# A nanobody against a type IV secretion system protein

A lysine on one of the target's helices sat between two aspartates of the starting nanobody, placing paired charges beside a stretch of greasy side chains. The target was a type IV secretion system protein from Burkholderiaceae. All structures and binding effects described here were computed, and none was measured.

Target sequence: MVKQLAAYNPDDQAKRTAIKQDVEHWFTIEPVLTDDIRTSRLAKNINAVKAKMIGNAKNQFASWISDDKPFDQITTNPKLVREPKVTNVSLLEDSTVVVEFTTSTRQSPADKPVEVRFALTMRYQIIPPTAEDVLGTNPYGLYYPFFTLQKTGA

Starting nanobody: QVQLQESGGGLVQAGGSLRLSCAASGTNLILNDPGWYRQAPGKEREFVATIVDRTKIFYADSVKGRFTISRDNAKNTVYLQMNSLKPEDTAVYYCAVDEPADGTVVTFELYWGQGTQVTVSS

Co-folded model of the target and the binder:
Amino acid sequence: MVKQLAAYNPDDQAKRTAIKQDVEHWFTIEPVLTDDIRTSRLAKNINAVKAKMIGNAKNQFASWISDDKPFDQITTNPKLVREPKVTNVSLLEDSTVVVEFTTSTRQSPADKPVEVRFALTMRYQIIPPTAEDVLGTNPYGLYYPFFTLQKTGA
Amino acid sequence: QVQLQESGGGLVQAGGSLRLSCAASGTNLILNDPGWYRQAPGKEREFVATIVDRTKIFYADSVKGRFTISRDNAKNTVYLQMNSLKPEDTAVYYCAVDEPADGTVVTFELYWGQGTQVTVSS
């Protein structure tokens, strides 16, 4: 009897869930509850997303950080909150995903939030996760070699 | 101070091979995600190959099966073996590594080498 090795390929629902979570970690700004922002949940979540960026996406993510300045924003205004809401995750045939989402940002609890609409297009690659990946932040072995982020409305 | 120095570029005929080297100082390539990138005239810099999380290797589709990234940990050096070269592989090849955290909140800048020219003639 010949035993065939199964190719690793998580189902589409697992991919959509993992990608949605990455976008949520990427775009959320929430209060820092520690004395050191480097140990904050914001830093942990953004670094988990950074760890999945490969190739050109490393440069693109660095450029996004430089433009968006999420750590500077929360340092300058500790009451600032930004909440993403993913409205759609579309997996395409060529290992491309389009994530449609909004962000809702307020400078304080009393302020009316400012809403912005985005489309995030990403290429992705999947490698079978190690035991360390499963216990950590990448249980599906998901990596992003390229993305574009487009503001589609306000 | 992170410093990266590429070498091994040159002129080669189509179908030929070259091996690029990137020697690093001021950082440990095992602890960072080293990668190779290239920039052809009139084009934006593009990803070629990287080693992620010490052991995970990724290639651009255009070079899969032809290029191999590797490293020598004792020499703190990453390599790019380029086989079956095509004229469209002509570019300046750069190595890069993640910037280490520096005491600001979080930094995501890459450190780049000076580049080495690869020219593939038909």

Residues are numbered sequentially along each chain, not by an antibody scheme. Each trial was built on the baseline, the best design up to that point.

## CDR2 and the charged contacts

Trial 1 put leucine in place of the binder's Lys56 and tyrosine in place of its Asp98. The lysine had formed a salt bridge with target Asp133 and hydrogen-bonded to target Tyr143, while the aspartate had paired with target Lys58. With these swaps, we saw far looser predicted binding. No reliable complex emerged, plausibly because neither replacement could pair charges.

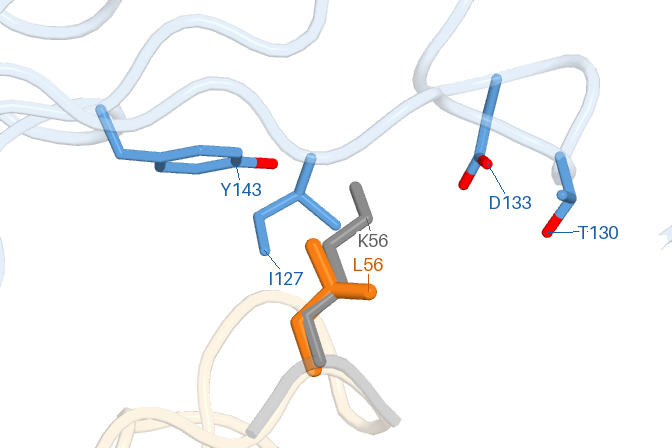
Leucine in place of binder Lys56 near target Asp133 and Tyr143, with the old side chain gray, the new one orange and target residues blue. These views use one predicted model apiece and draw its polar contacts as dashes; the text counts only contacts that most of the models share.

Trial 2 tried leucine in place of binder Phe58, which had rested against target Ile54, Gln125, Ile127 and Tyr143. In terms of predicted binding, this made the nanobody far inferior to the baseline. Its placement became uncertain, suggesting that this patch needed a broad, flat ring.

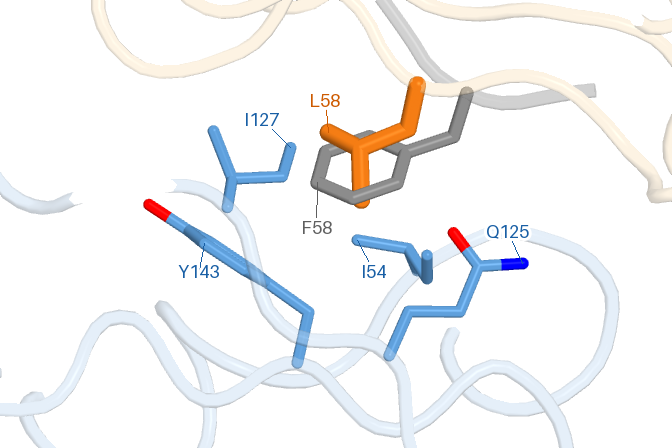
Leucine in place of binder Phe58, with target Ile54, Gln125, Ile127 and Tyr143.

## CDR3 and its neighbours

Trial 3 placed tyrosine at binder Val105, which had only grazed target Arg38 and Phe71. The modelled complex held about as tightly as the baseline. Tyr105 met target Asn47, adding a backbone hydrogen bond, but binder Phe108 slipped off target Ile46 and Ile65. Gains and losses may have cancelled, and the swap was not kept.

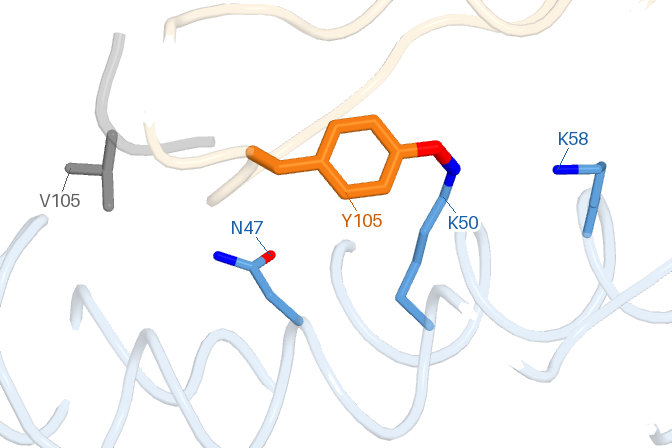
Tyrosine in place of binder Val105, with the old binder overlaid on the new pose, near target Asn47, Lys50 and Lys58.

Trial 4 combined proline in place of binder Asp33, a salt-bridge partner of target Lys58, with asparagine in place of Thr104, which had brushed target Arg38. Predicted affinity went down. The model could not settle on a pose; the missing charge was a plausible cause, though neither swap was tested alone.

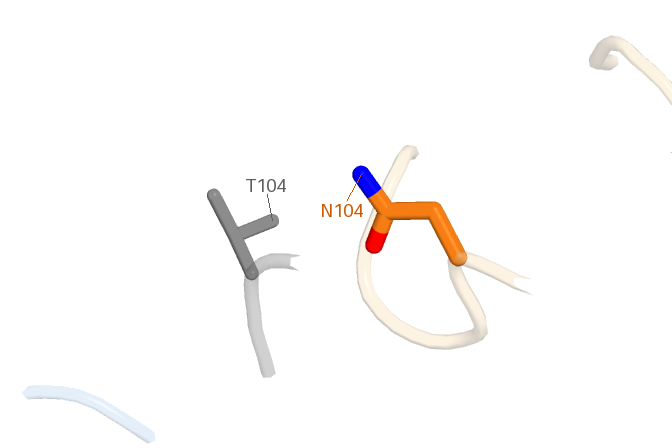
Asparagine in place of binder Thr104, overlaid on the earlier pose, with no target residue close enough to draw.

Trial 5 put alanine in place of binder Asp33, glycine in place of Asp98 and lysine in place of Val106. Both aspartates had paired with target Lys58, and the valine had leaned on target Phe71. Introducing these gave far looser predicted binding, with no dependable pose. Removing both acids and bringing a charge to a greasy spot could each have hurt.

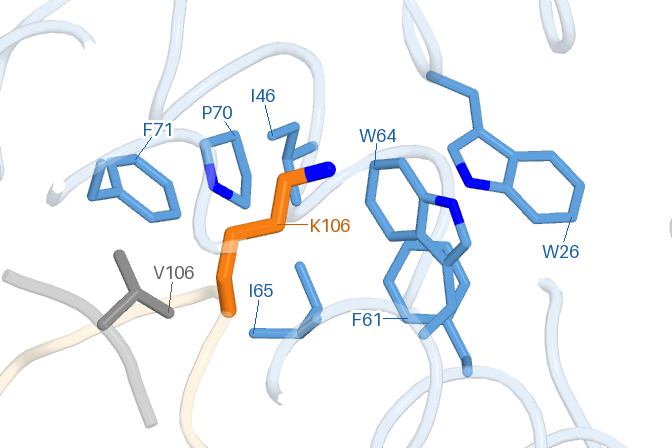
Lysine in place of binder Val106, overlaid on the earlier pose, near target Ile46, Phe61, Ile65 and Phe71.

Trial 6 tried serine in place of binder Ala101, which had no lasting contact with the target. The variant was predicted to be on par with the baseline and was set aside. Serine made no lasting contact either, and a new salt bridge from binder Asp98 to target Lys50 brought no evident benefit.

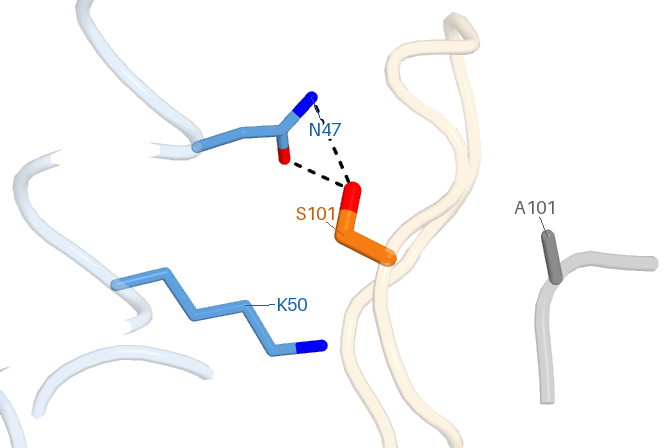
Serine in place of binder Ala101, with the old binder overlaid on the new pose, near target Asn47 and Lys50.

Trial 7 put leucine in place of binder Val106, the neighbour of target Phe71. The complex was predicted to bind more tightly, and this variant became the baseline. Leucine kept Phe71 and also reached target Arg38, so its extra length probably covered more surface while staying nonpolar.

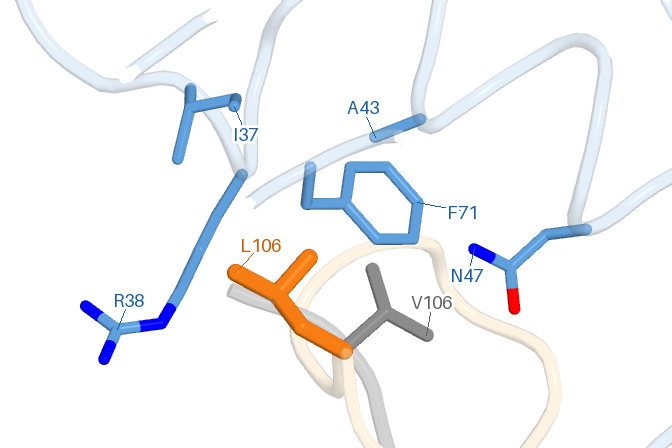
Leucine in place of binder Val106, with target Ile37, Arg38 and Phe71.

Trial 8 put valine in place of binder Pro100, which had skimmed target Lys50. Computed affinity rose, and the swap was carried forward. Valine had no steady partner, though binder Asp98 gained a salt bridge to Lys50. That bridge had appeared in trial 6 without benefit, so the contacts did not fully explain the gain.

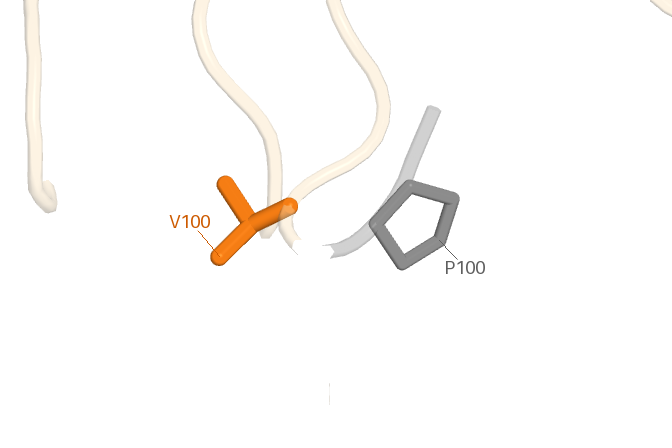
Valine in place of binder Pro100, with no target residue close enough to draw.

Trial 9 placed methionine at binder Leu106, proline at Thr107 and valine at Leu110. These had, respectively, touched target Arg38 and Phe71, made a backbone hydrogen bond to target Lys50, and lain against target Lys58. With all three introduced, modelled binding was far looser. Met106 kept only Phe71, Pro107 lost the hydrogen bond and Val110 left Lys58. New contacts from binder Thr104 and Val105 apparently could not compensate.

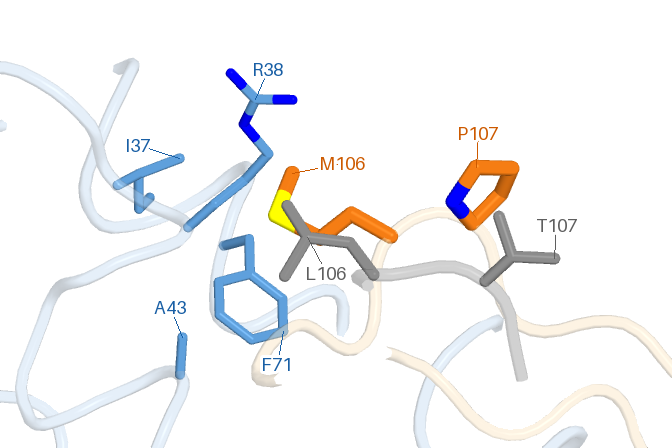
Methionine in place of binder Leu106 and proline in place of Thr107, with target Ile37, Arg38, Ala43 and Phe71.

Trial 10 put arginine in place of binder Asp98, lysine in place of Thr104 and tyrosine in place of Leu106. The aspartate had bridged target Lys50 and Lys58, the threonine had grazed target Arg38, and the leucine had touched Arg38 and Phe71. The resulting binder was predicted to be far inferior, and no trustworthy pose was found. Added positive charges facing a positive surface may have been repelled.

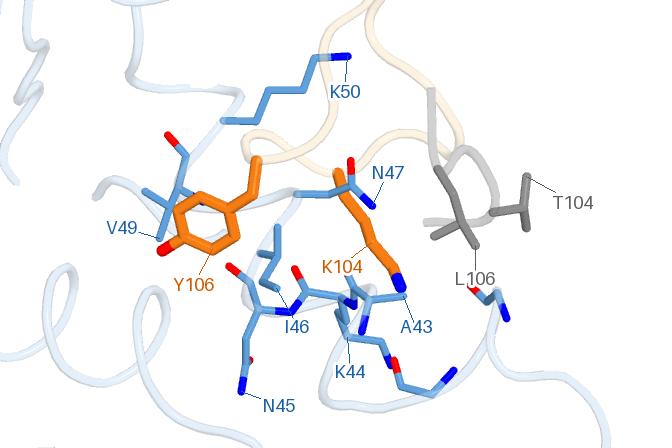
Tyrosine in place of binder Leu106 and lysine in place of Thr104, overlaid on the earlier pose, near target Arg38, Asn47 and Lys50.

## Across the three loops

Trial 11 placed aspartate at binder Asn28, isoleucine at Leu31 and serine at Val105. Only the valine had a steady contact, by now a backbone hydrogen bond to target Asn47. The modelled complex held more tightly, and all three swaps entered the baseline. Ser105 kept that bond, binder Thr104 settled against target Arg38, and the CDR1 pair still had no steady partner. No single swap could be credited.

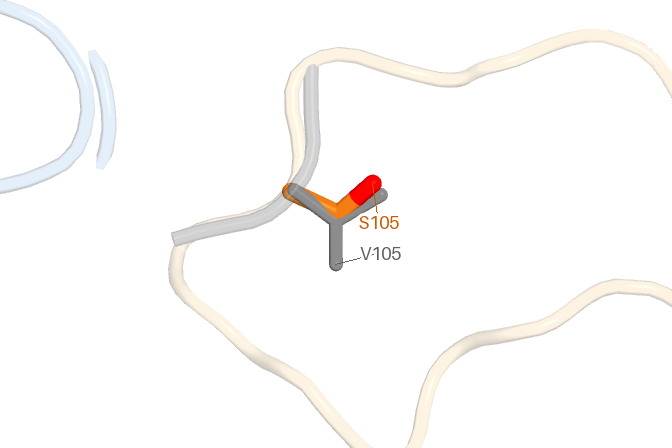
Serine in place of binder Val105, with no target residue close enough to draw.

Trial 12 tried tyrosine in place of binder Phe58, on the target's Ile54 patch, and serine in place of Thr107, now just brushing target Lys50. Predicted affinity stayed roughly flat, so the baseline stood. Tyr58 kept target Ile54 and Gln125 but traded Ile127 and Tyr143 for Pro145, while Ser107 had no steady contact. Retaining a ring probably explained why tyrosine was tolerated where leucine had not been.

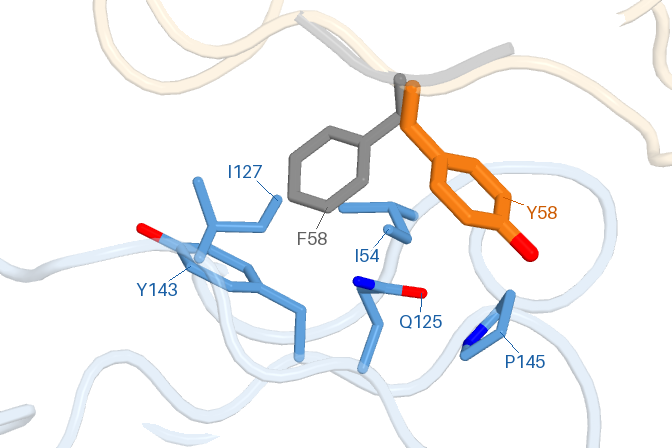
Tyrosine in place of binder Phe58, with target Ile54, Gln125, Ile127, Tyr143 and Pro145.

Trial 13 put serine in place of binder Ile30, which had no steady partner, and tyrosine in place of Phe108, which had nestled among target Ile46, Asn47, Lys50, Phe61, Ala62, Ile65 and Phe71. These swaps gave tighter predicted binding, and both were kept. Tyr108 preserved those contacts and added a hydrogen bond to Asn47. That was a plausible source of the gain, although Ser30, still without a partner, could have contributed indirectly.

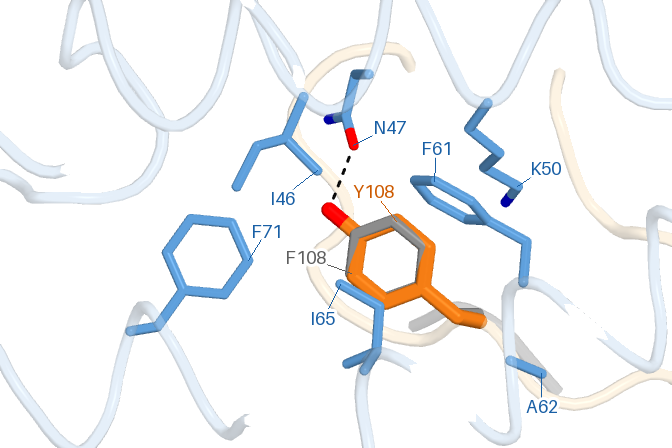
Tyrosine in place of binder Phe108, among target Ile46, Asn47, Lys50, Phe61, Ala62, Ile65 and Phe71.

Trial 14 placed leucine at binder Phe58, threonine at Ser105 and glycine at Leu110. The old residues had engaged the target's Ile54 patch, Asn47 and Lys58, respectively. As a binder, the variant was expected to be far inferior to the baseline, and it could not be placed reliably. Leucine at 58 had done comparable damage alone, so the cost of the other swaps was unclear.

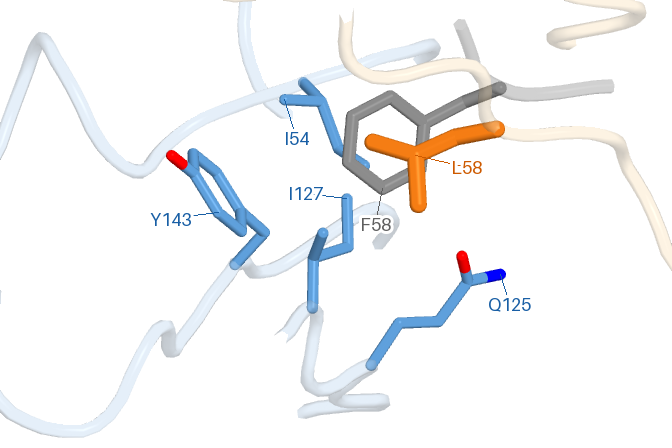
Leucine in place of binder Phe58, beside target Ile54, Gln125, Ile127 and Tyr143.

Trial 15 put tyrosine in place of binder Phe58, asparagine in place of Asp98 and lysine in place of Ser105, residues that had held the target's Ile54 patch, Lys50 and Lys58, and Asn47, respectively. The complex was predicted to bind far less tightly. Tyr58 and Lys105 had no steady contacts, and Asn98 merely grazed Lys58. Since Tyr58 had been tolerated before, the shift toward positive charge was the likelier cause.

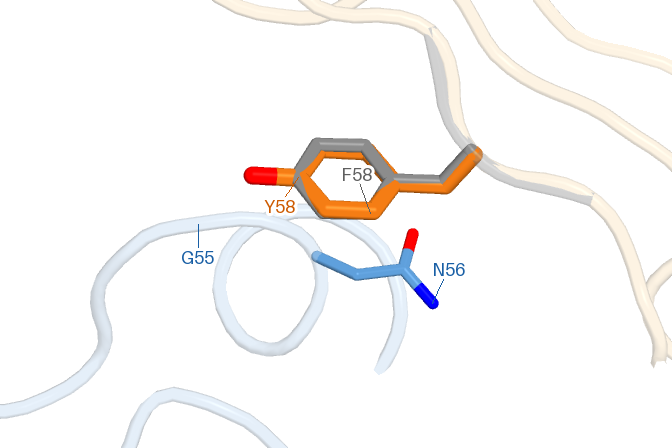
Tyrosine in place of binder Phe58, with the old binder overlaid on the new pose, near target Gly55 and Asn56.

Trial 16 tried arginine in place of binder Val52, which had rested on target Ile54. Computed affinity fell. Arginine hydrogen-bonded to the backbone of target Ala51, but it left Ile54 and came close to target Lys58, against which binder Asp33 no longer packed. Repulsion and lost packing probably outweighed the new bond.

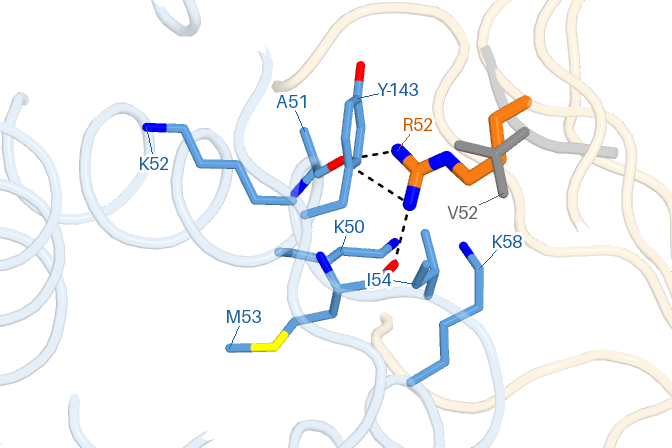
Arginine in place of binder Val52, with target Ala51, Ile54 and Lys58.

## The pocket among the helices

Trial 17 put leucine in place of binder Tyr108, which had filled the pocket around target Phe61 and hydrogen-bonded to target Asn47. With this swap, we saw far looser predicted binding. Leucine reached only target Lys50 and Ile65, and was probably too small for a space that either aromatic ring had spanned.

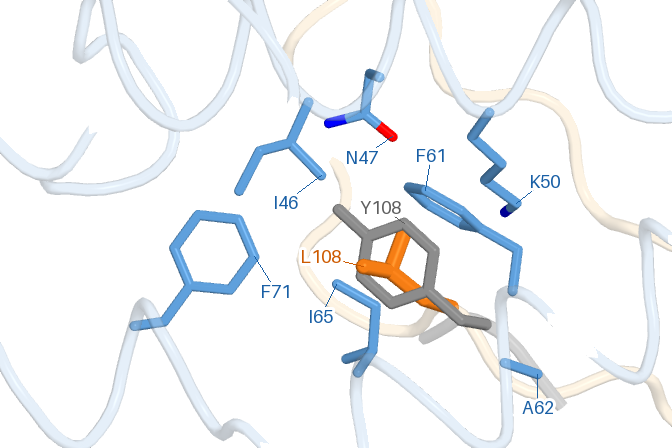
Leucine in place of binder Tyr108, among target Ile46, Asn47, Lys50, Phe61, Ala62, Ile65 and Phe71.

Trial 18 placed valine at binder Leu106 and phenylalanine at both Tyr108 and Leu110. The old residues had contacted target Arg38 and Phe71, the pocket, and Lys58, respectively. The variant was predicted to be far inferior to the baseline. Val106 and Phe110 still touched the target, but Phe108 lost Phe61, Ala62 and the Asn47 hydrogen bond. Binder Gly103 and Ser105 also lost their bonds to Asn47, suggesting that the swaps together had shifted the loop.

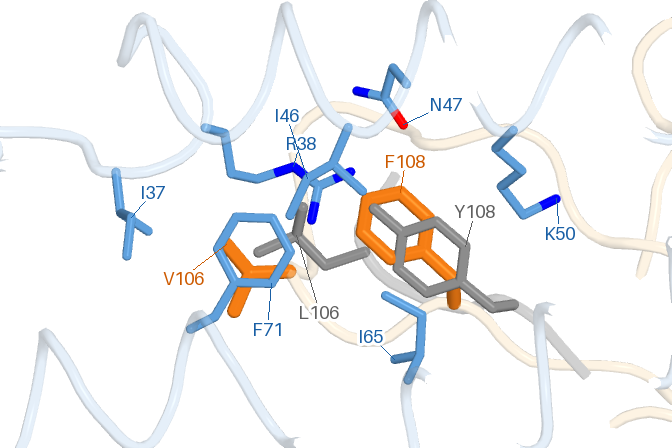
Phenylalanine in place of binder Tyr108 and valine in place of Leu106, with target Arg38, Ile46, Asn47, Ile65 and Phe71.

## What the target wanted

The best design came from trial 13 and carried Asp28, Ser30, Ile31, Val100, Ser105, Leu106 and Tyr108. It was predicted to bind far better than the starting nanobody, with a confidently modelled interface.

Final nanobody: QVQLQESGGGLVQAGGSLRLSCAASGTDLSINDPGWYRQAPGKEREFVATIVDRTKIFYADSVKGRFTISRDNAKNTVYLQMNSLKPEDTAVYYCAVDEVADGTSLTYELYWGQGTQVTVSS

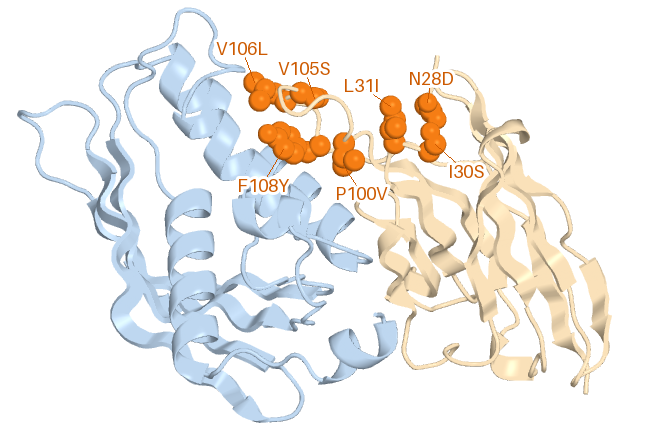
The whole final complex, with the target pale blue, the binder pale orange and side chains that differ from the start as orange spheres.

The predictions favored aromatic rings at two binder positions: 108 in the helical pocket, where tyrosine could also bond to target Asn47, and 58 on the patch around target Ile54. Leucine suited binder position 106, between target Arg38 and Phe71, and valine suited 52, against Ile54.

They also favored keeping binder Asp33 and Asp98 opposite the target's lysines, Lys56 opposite target Asp133, and Leu110 against target Lys58, although these were changed only in combinations. Binder framework residues Tyr37, Phe47 and Trp112 supported the interface but were never varied. The changes to avoid, by these predictions, were leucine in place of either aromatic anchor, loss of the salt bridges, and added positive charge near target Arg38, Lys50 and Lys58.